Client: The target is a DUF1320 domain-containing protein from Nitrospirota, and a 65-residue minibinder is modelled against a mostly helical face of it.
Target sequence: MYITATDICAVIKEAAVIELTDDENTGSANVDFVNSAITQSDGVIDSYLATRYKLPLSLVPDVIKSVAVTLTVYNLYQRSSLEIDEKIKRAYTDAVSLLKDISKGAASLGLEERTTTSADLAESNKTTTDRVFTLDKLKGW
Starting binder sequence: HFKRMSRKQLLQFLQRASQRARARAEAAGMSPEDISREANRATYEAHMNYLDRLAANDDDDDDDQ

A model of the two together, with the target as the first chain:
Amino acid sequence: MYITATDICAVIKEAAVIELTDDENTGSANVDFVNSAITQSDGVIDSYLATRYKLPLSLVPDVIKSVAVTLTVYNLYQRSSLEIDEKIKRAYTDAVSLLKDISKGAASLGLEERTTTSADLAESNKTTTDRVFTLDKLKGW
Amino acid sequence: HFKRMSRKQLLQFLQRASQRARARAEAAGMSPEDISREANRATYEAHMNYLDRLAANDDDDDDDQ
């Protein structure tokens, strides 16, 4: 869980949340739809982060929370009949690209330290040797 | 002119925006939950503002990013 429905309401105006979720015209935001959109976003983020990080993260960086908000807002538009603003689509694309770069180690969350190689794994066939050096049994003791 | 950031630069930019927002919220005496929420809000706005400025200064979508 990276964010909550309260985090969404703090980012976009309540009227927008109502418009995106109030399918039955109750006059209030449908928190269940917000939570469903958040859960979808959590799954996407987990799928990218799991390739490089132990989940759940011990400390969720704010940038990951921002990505979660971005994906959730996009998911809310997707479920609605409203046309998705081009900026919202662009933000979604950027957020996914950031997650991809983080999962490949091309960008660091600041939690870790094993992904700042200048080569950025461009020649990934060279990284096999690094796994040999991670023997925790101290074979090279 | 406003320049397109690499993904690494964008990540660092957003991290800095969040840290600054946290510092402001802490100085304002906000609760830990409100500090985290304010940092998240400010980081999202920084990203959206970057995208707005990038679109206004749009060179082509074929930049190598």
What does the covered surface offer?

Consultant: It is a patchwork. Target Val11, Val63 and Val69 form greasy ground, with Ala91 and Leu98 further along. Around them sit acidic residues, Asp7, Asp62, Asp94 and Asp101, and basic ones, Lys65, Lys87 and Arg90. The binder lays two helices across this. In helix 1, Leu11 and Leu14 meet Val63, while Arg22 pairs with Asp62. In helix 2, Tyr44 covers Val11 and Val69, and Asp52 pairs with Lys87. All structures and binding effects discussed here are computed by a model, not measured.

Client: Take K8P first. What does it change?

Consultant: Lys8, in helix 1, has no steady contact with the target. The substitution is predicted to leave affinity about the same, so the parent sequence stands. Pro8 just grazes target Ala106, and binder Leu51 now also reaches Asp94. A position this exposed probably has little to lose.

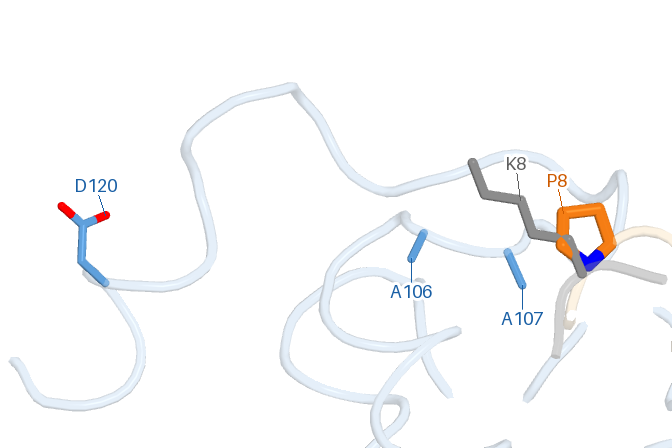
Close-up of K8P near target Ala106, Ala107 and Asp120, with the old side chain in gray, the new one in orange and the target's residues in blue. Here and below, any dashes link polar atoms that lie close in one sampled model; the text follows the consensus of the predictions, so the two can differ.

Client: And a mutant with R7K, K8I and Y44Q together?

Consultant: Arg7 lies against target Ser97 and Asp101, Lys8 is free, and Tyr44 covers Val11, Val69 and Thr70. The combination is computed to be neutral, and the parent sequence is kept. Lys7 holds the same contacts and Ile8 brushes Ala106. Gln44 stays against Val11 and Val69 and adds hydrogen bonds to Ser66, including its backbone, and to Thr70. Polar contacts may be making up for the lost aromatic ring.

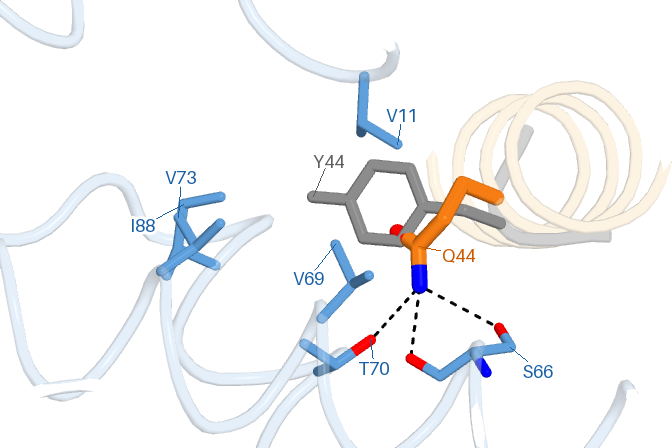
Close-up of Y44Q with target Val11, Ser66, Val69, Thr70, Val73 and Ile88.

Client: Next come Q15M in helix 1 and N40L in helix 2.

Consultant: Gln15 only skims target Val63 and Ser108. Asn40 sits against Lys65 and hydrogen-bonds to the backbone of Ser66. This pair is predicted to strengthen binding, and both substitutions carry forward. Met15 now rests on Leu109, while Leu40 spreads over Asp7, Val11, Lys65, Ser66 and Val69. A greasy side chain likely suits the valines there, though the pair alone can't divide the credit.

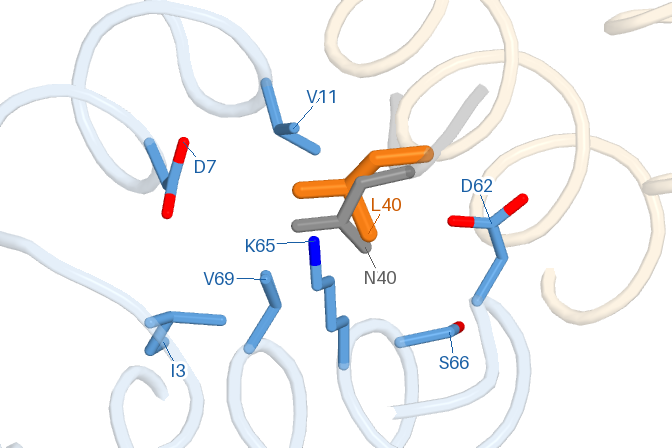
Close-up of N40L with target Ile3, Asp7, Val11, Asp62, Lys65, Ser66 and Val69.

Client: On that new parent sequence, what about L14Y with R22E?

Consultant: Leu14 leans on target Val63, and Arg22 forms a salt bridge with Asp62, with Lys65 also nearby. The mutant is expected to reduce affinity and is set aside. Tyr14 keeps Val63, but Glu22 has no steady contact, and Met15 lets go of Leu109. Placing a negative charge near Asp62 is a plausible cause, but L14Y is not separated from it.

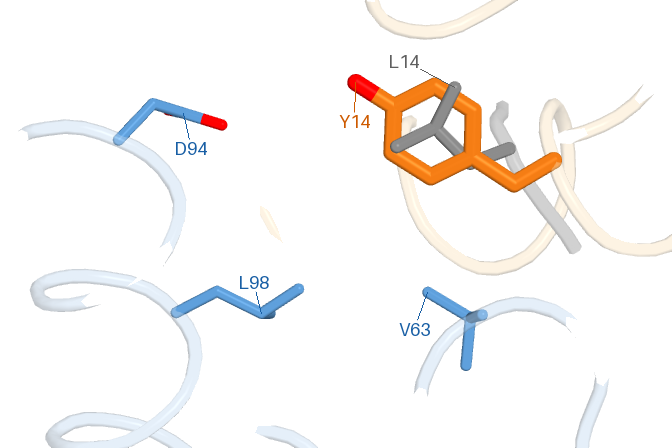
Close-up of L14Y with target Val63, Asp94 and Leu98.

Client: Then R22M with L51F?

Consultant: Arg22 is again the partner of target Asp62, and Leu51 nestles against Ala91 and Asp94. Together the substitutions are computed to be unfavorable, so neither is kept. Met22 merely skims Asp62, whereas Phe51 touches the same two residues as before. The lost charge pair and the bulkier ring are both possible reasons.

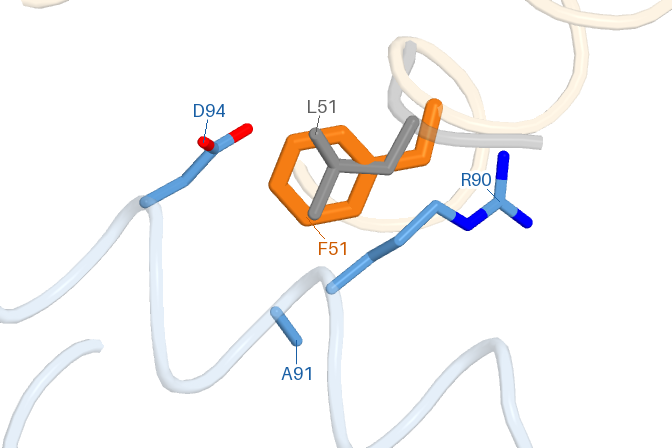
Close-up of L51F with target Arg90, Ala91 and Asp94.

Client: What if M15Q restores the original residue, alongside E45Q?

Consultant: Met15 rests on target Leu109, and Glu45 touches nothing steadily. Predicted affinity barely moves, and the parent sequence keeps Met15 and Glu45. Gln15 makes only light contact with Val63, Ser108 and Leu109, and Gln45 is as free as Glu45 was. This hints that N40L, more than Q15M, accounts for the earlier gain.

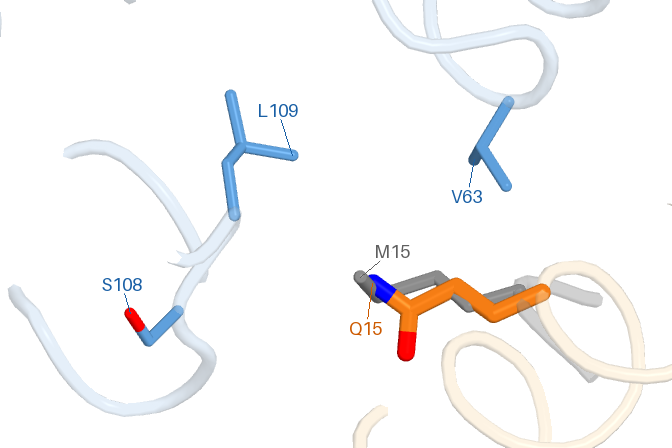
Close-up of M15Q with target Val63, Ser108 and Leu109.

Client: And K8R with L40R?

Consultant: Lys8 only skims target Ala106, while Leu40 covers Asp7, Val11, Lys65, Ser66 and Val69. This mutant is predicted to weaken binding, and Leu40 stays. Arg40 gains a salt bridge with Asp7 but gives up the valines and sits near the like-charged Lys65. The whole binder also shifts on the target. Trading greasy contact for charge probably costs more than the new salt bridge returns.

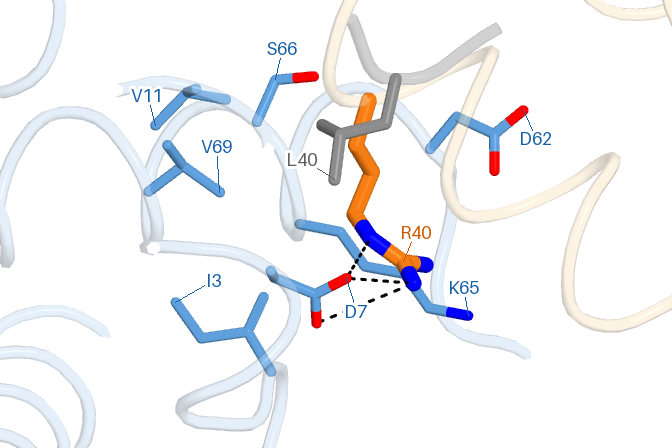
Close-up of L40R with target Ile3, Asp7, Val11, Asp62, Lys65, Ser66 and Val69.

Client: Turn to position 39, in helix 2. What does A39M do?

Consultant: Ala39 only just meets target Asp62. The substitution is computed to be neither favorable nor unfavorable, and Ala39 remains. Met39 lies more fully against Asp62, but Arg22 loses its salt bridge with that same residue and Met15 leaves Leu109. The larger side chain may simply be trading one contact for others.

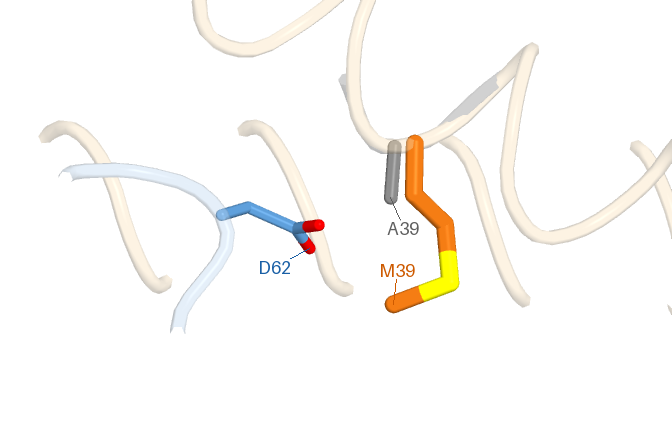
Close-up of A39M with target Asp62.

Client: And A39G, at the same place?

Consultant: The starting point is the same light touch on target Asp62. Here predicted affinity increases by a large margin, and Gly39 enters the parent sequence. Gly39 touches Asp62 as lightly as alanine did. Nearby, Ser36 gains a hydrogen bond to Lys65, while Arg7 loses its contact with Ser97. Small size may help here, but these contacts don't account for so large an effect.

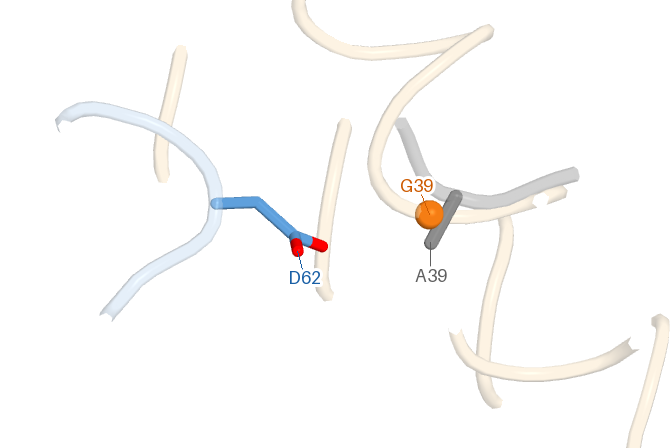
Close-up of A39G with target Asp62.

Client: Now A23E, S36E and R37Q in one mutant.

Consultant: Ala23 has no steady contact. Ser36 hydrogen-bonds to target Lys65, and Arg37 pairs with Asp7 while resting on Ala10. The trio is expected to enhance affinity, and all three substitutions carry forward. Glu36 forms a salt bridge with Lys65, Gln37 keeps Ala10 but gives up Asp7, and Glu23 still touches nothing. Opposite charges at Glu36 and Lys65 may contribute, but no single substitution can be credited.

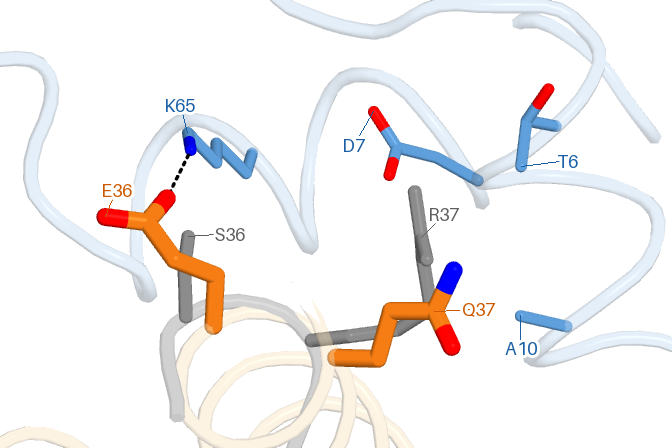
Close-up of S36E and R37Q with target Thr6, Asp7, Ala10 and Lys65.

Client: How about S18H, G39H and H47W?

Consultant: Ser18 hydrogen-bonds to target Asp62, Gly39 skims the same residue, and His47 hydrogen-bonds to Asp94 and lies against Leu98. The mutant is predicted to weaken binding, and the parent sequence is unchanged. His18 bonds to the backbone of Asp62 and to Ser66, and His39 presses on Asp62. Trp47 spreads over Ser66, Thr70, Asp94 and Ala95 without the hydrogen bond to Asp94. Arg7 also loses its salt bridge with Asp94. Fewer polar links to Asp94 may explain part of this, but the three changes are not separated.

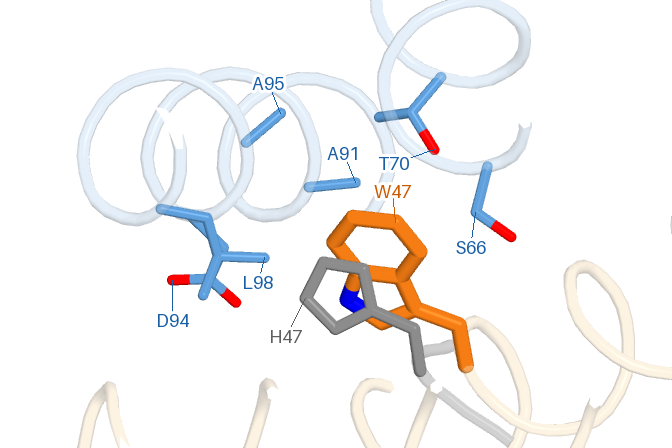
Close-up of H47W with target Ser66, Thr70, Ala91, Asp94, Ala95 and Leu98.

Client: Then R22Q with L51E?

Consultant: Arg22 holds target Asp62 by a salt bridge, and Leu51 sits on Ala91 and Asp94. Predicted affinity decreases sharply, so both originals stay. Gln22 keeps a hydrogen bond to Asp62. Glu51 gains a salt bridge with Arg90, but it leaves Ala91 and brings a negative charge close to Asp94. That repulsion may matter, though R22Q could contribute too.

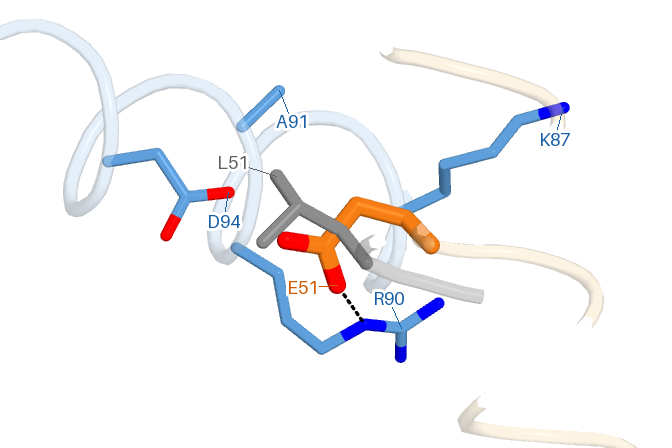
Close-up of L51E with target Lys87, Arg90, Ala91 and Asp94.

Client: And L10I with D52G?

Consultant: Leu10 lightly touches target Asp94 and Leu98, while Asp52 makes salt bridges with Lys87 and Arg90. The pair is computed to be strongly unfavorable and is dropped. Ile10 settles against Leu98, but Gly52 reaches nothing. Arg7 loses its salt bridge with Asp101 as well. Losing the negative charge opposite two basic residues is the likelier cause, though not an isolated one.

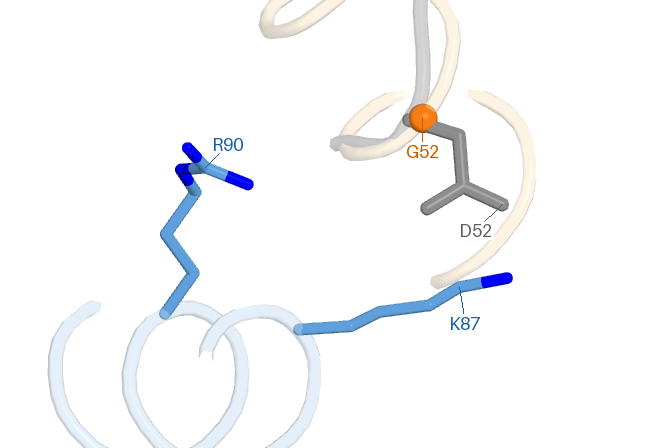
Close-up of D52G with target Lys87 and Arg90.

Client: What about E33D with R41P?

Consultant: Glu33 grazes target Thr6, and Arg41 hydrogen-bonds to the backbone of Ala10. This mutant is expected to reduce affinity greatly, and the parent sequence holds. Asp33 has no steady contact, and Pro41 makes only slight contact with Ala10 and Val11. Proline fits poorly inside a helix, which may be the larger problem.

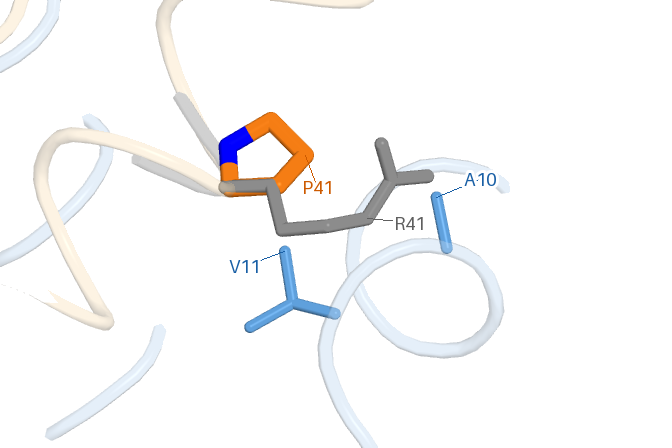
Close-up of R41P with target Ala10 and Val11.

Client: Consider E36S, Q37L and R41K together.

Consultant: Glu36 has its salt bridge with target Lys65, Gln37 rests on Ala10, and Arg41 bonds to the backbone of Ala10. Predicted affinity stays level, and none of the three is adopted. Ser36 still hydrogen-bonds to Lys65, Leu37 still covers Ala10, and Lys41 moves onto Val11. Similar contacts may be enough at this edge, and the hydrogen bond from Arg41 does not look essential.

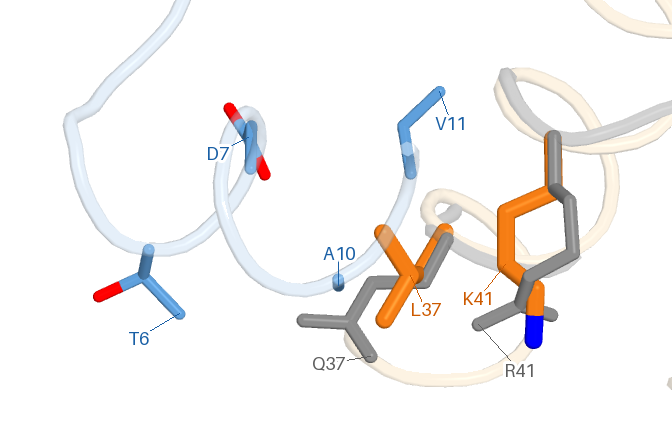
Close-up of Q37L and R41K with target Thr6, Asp7, Ala10 and Val11.

Client: And M48E on its own?

Consultant: Met48 lies against target Ala91. The substitution is predicted to make no real difference, and Met48 is retained. Glu48 gives up Ala91 for a salt bridge with Lys87, while Asp52 loses some of its contact with that lysine. The new charge pair probably offsets the lost greasy contact.

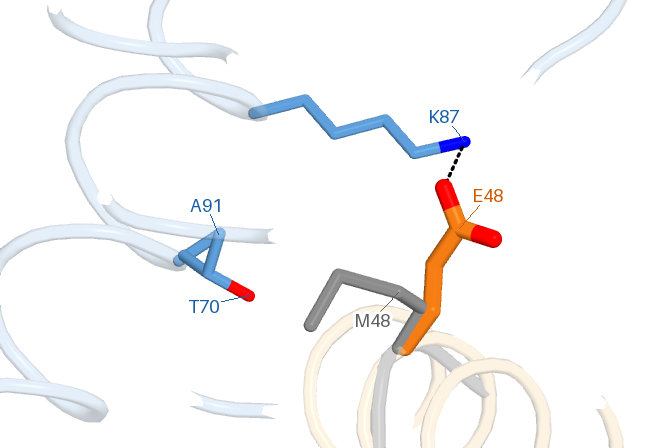
Close-up of M48E with target Thr70, Lys87 and Ala91.

Client: Next, S18T, R22P and Y44F.

Consultant: Ser18 and Arg22 both engage target Asp62, and Tyr44 covers Val11, Ile12, Val69 and Thr70. The combination is predicted to weaken binding severely, and it is not kept. The model no longer places these residues reliably, so their new contacts can't be read. Proline inside helix 1 is a reasonable suspect, but nothing isolates it.

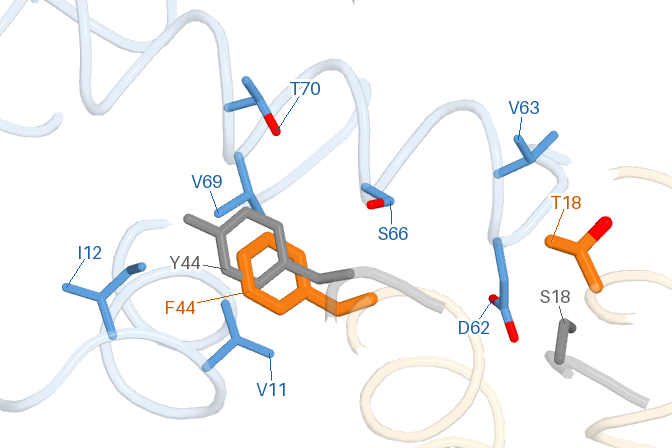
Close-up of S18T and Y44F with target Val11, Ile12, Asp62, Val63, Ser66, Val69 and Thr70.

Client: What does L51Y do by itself?

Consultant: Leu51 sits against target Ala91 and Asp94. Replacing it with tyrosine is computed to be highly unfavorable, and leucine stays. Tyr51 keeps both contacts and even adds a hydrogen bond to Asp94, but Met15 loses Ser108, Gln37 loses Ala10 and Tyr44 loses Thr70. The larger side chain may disturb the fit elsewhere.

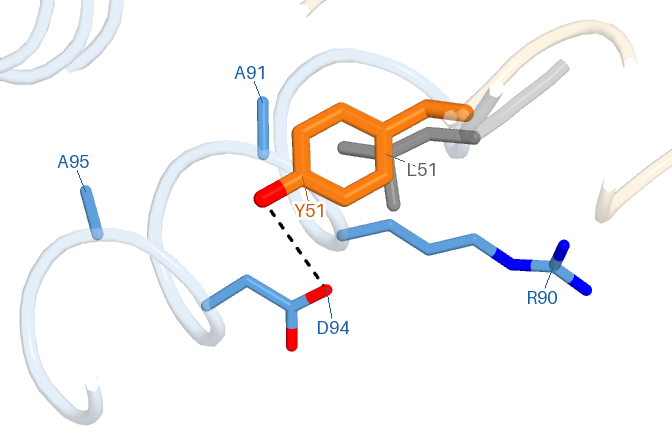
Close-up of L51Y with target Arg90, Ala91, Asp94 and Ala95.

Client: And L51W?

Consultant: The same leucine contacts, target Ala91 and Asp94, are at stake. Predicted affinity drops steeply, and Leu51 is kept again. Trp51 touches both and adds Lys87 and Arg90, yet Met15 loses Ser108, Gln37 loses Ala10 and Thr43 loses Val63. Extra contact at position 51 does not make up for the change, and bulk is again the likely reason.

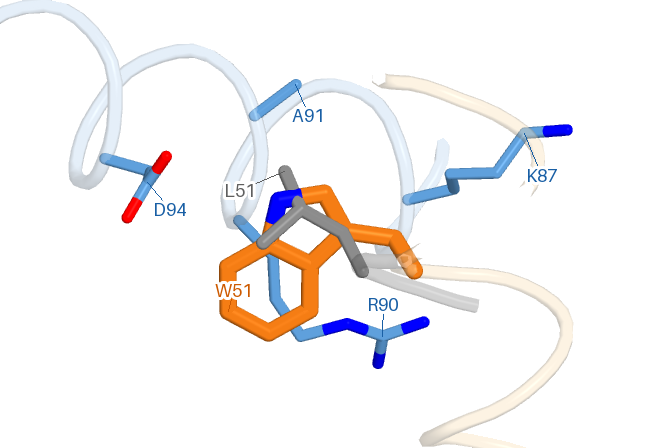
Close-up of L51W with target Lys87, Arg90, Ala91 and Asp94.

Client: Which sequence comes out on top?

Consultant: The parent sequence that has stood since A23E, S36E and R37Q joined Q15M, N40L and A39G. Its predicted affinity is far above that of the starting design, and its interface is modelled with confidence. Whether it binds in reality is unknown.
Final binder sequence: HFKRMSRKQLLQFLMRASQRARERAEAAGMSPEDIEQEGLRATYEAHMNYLDRLAANDDDDDDDQ

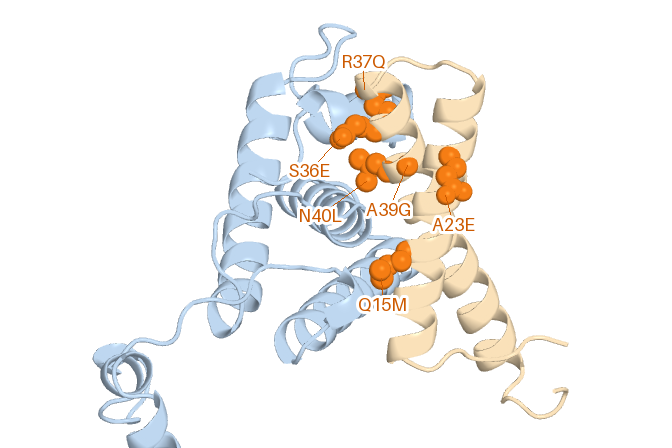
The whole final complex, with the target in pale blue, the binder in pale orange and the side chains that differ from the start shown as orange spheres.

Client: So what does this target want from a binder?

Consultant: The predictions favor a greasy residue at position 40, where leucine covers target Val11 and Val69; arginine there appears only in a weaker mutant. They favor leucine at 51, beside Ala91 and Asp94. Tyrosine and tryptophan each cost a lot alone, and phenylalanine and glutamate appear only in weaker combinations. Position 39 favors glycine: methionine does no better than alanine, and histidine occurs only in a weaker group.

Charge should answer charge. Asp52 suits Lys87 and Arg90, although its loss is tested only alongside L10I. Arg22 suits Asp62, and every mutant that replaces it is predicted to be weaker. Still, it is never changed alone, and A39M breaks that salt bridge without a predicted penalty. His47 links to Asp94, and its one replacement, tryptophan, comes in a weaker group.

Other positions look forgiving. Serine or glutamate at 36 can reach Lys65, glutamine or leucine at 37 can cover Ala10, and 15 and 48 each accept a greasy or a polar side chain. Position 44 accepts glutamine in place of tyrosine, at least in the early background.

What to avoid is bulk or negative charge at 51, and probably negative charge at 22 facing Asp62. Proline inside either helix is also a risk: both mutants that have it, at 22 and 41, fall far behind, though other substitutions accompany it. Near the start of helix 1, at position 8, proline is predicted to be harmless.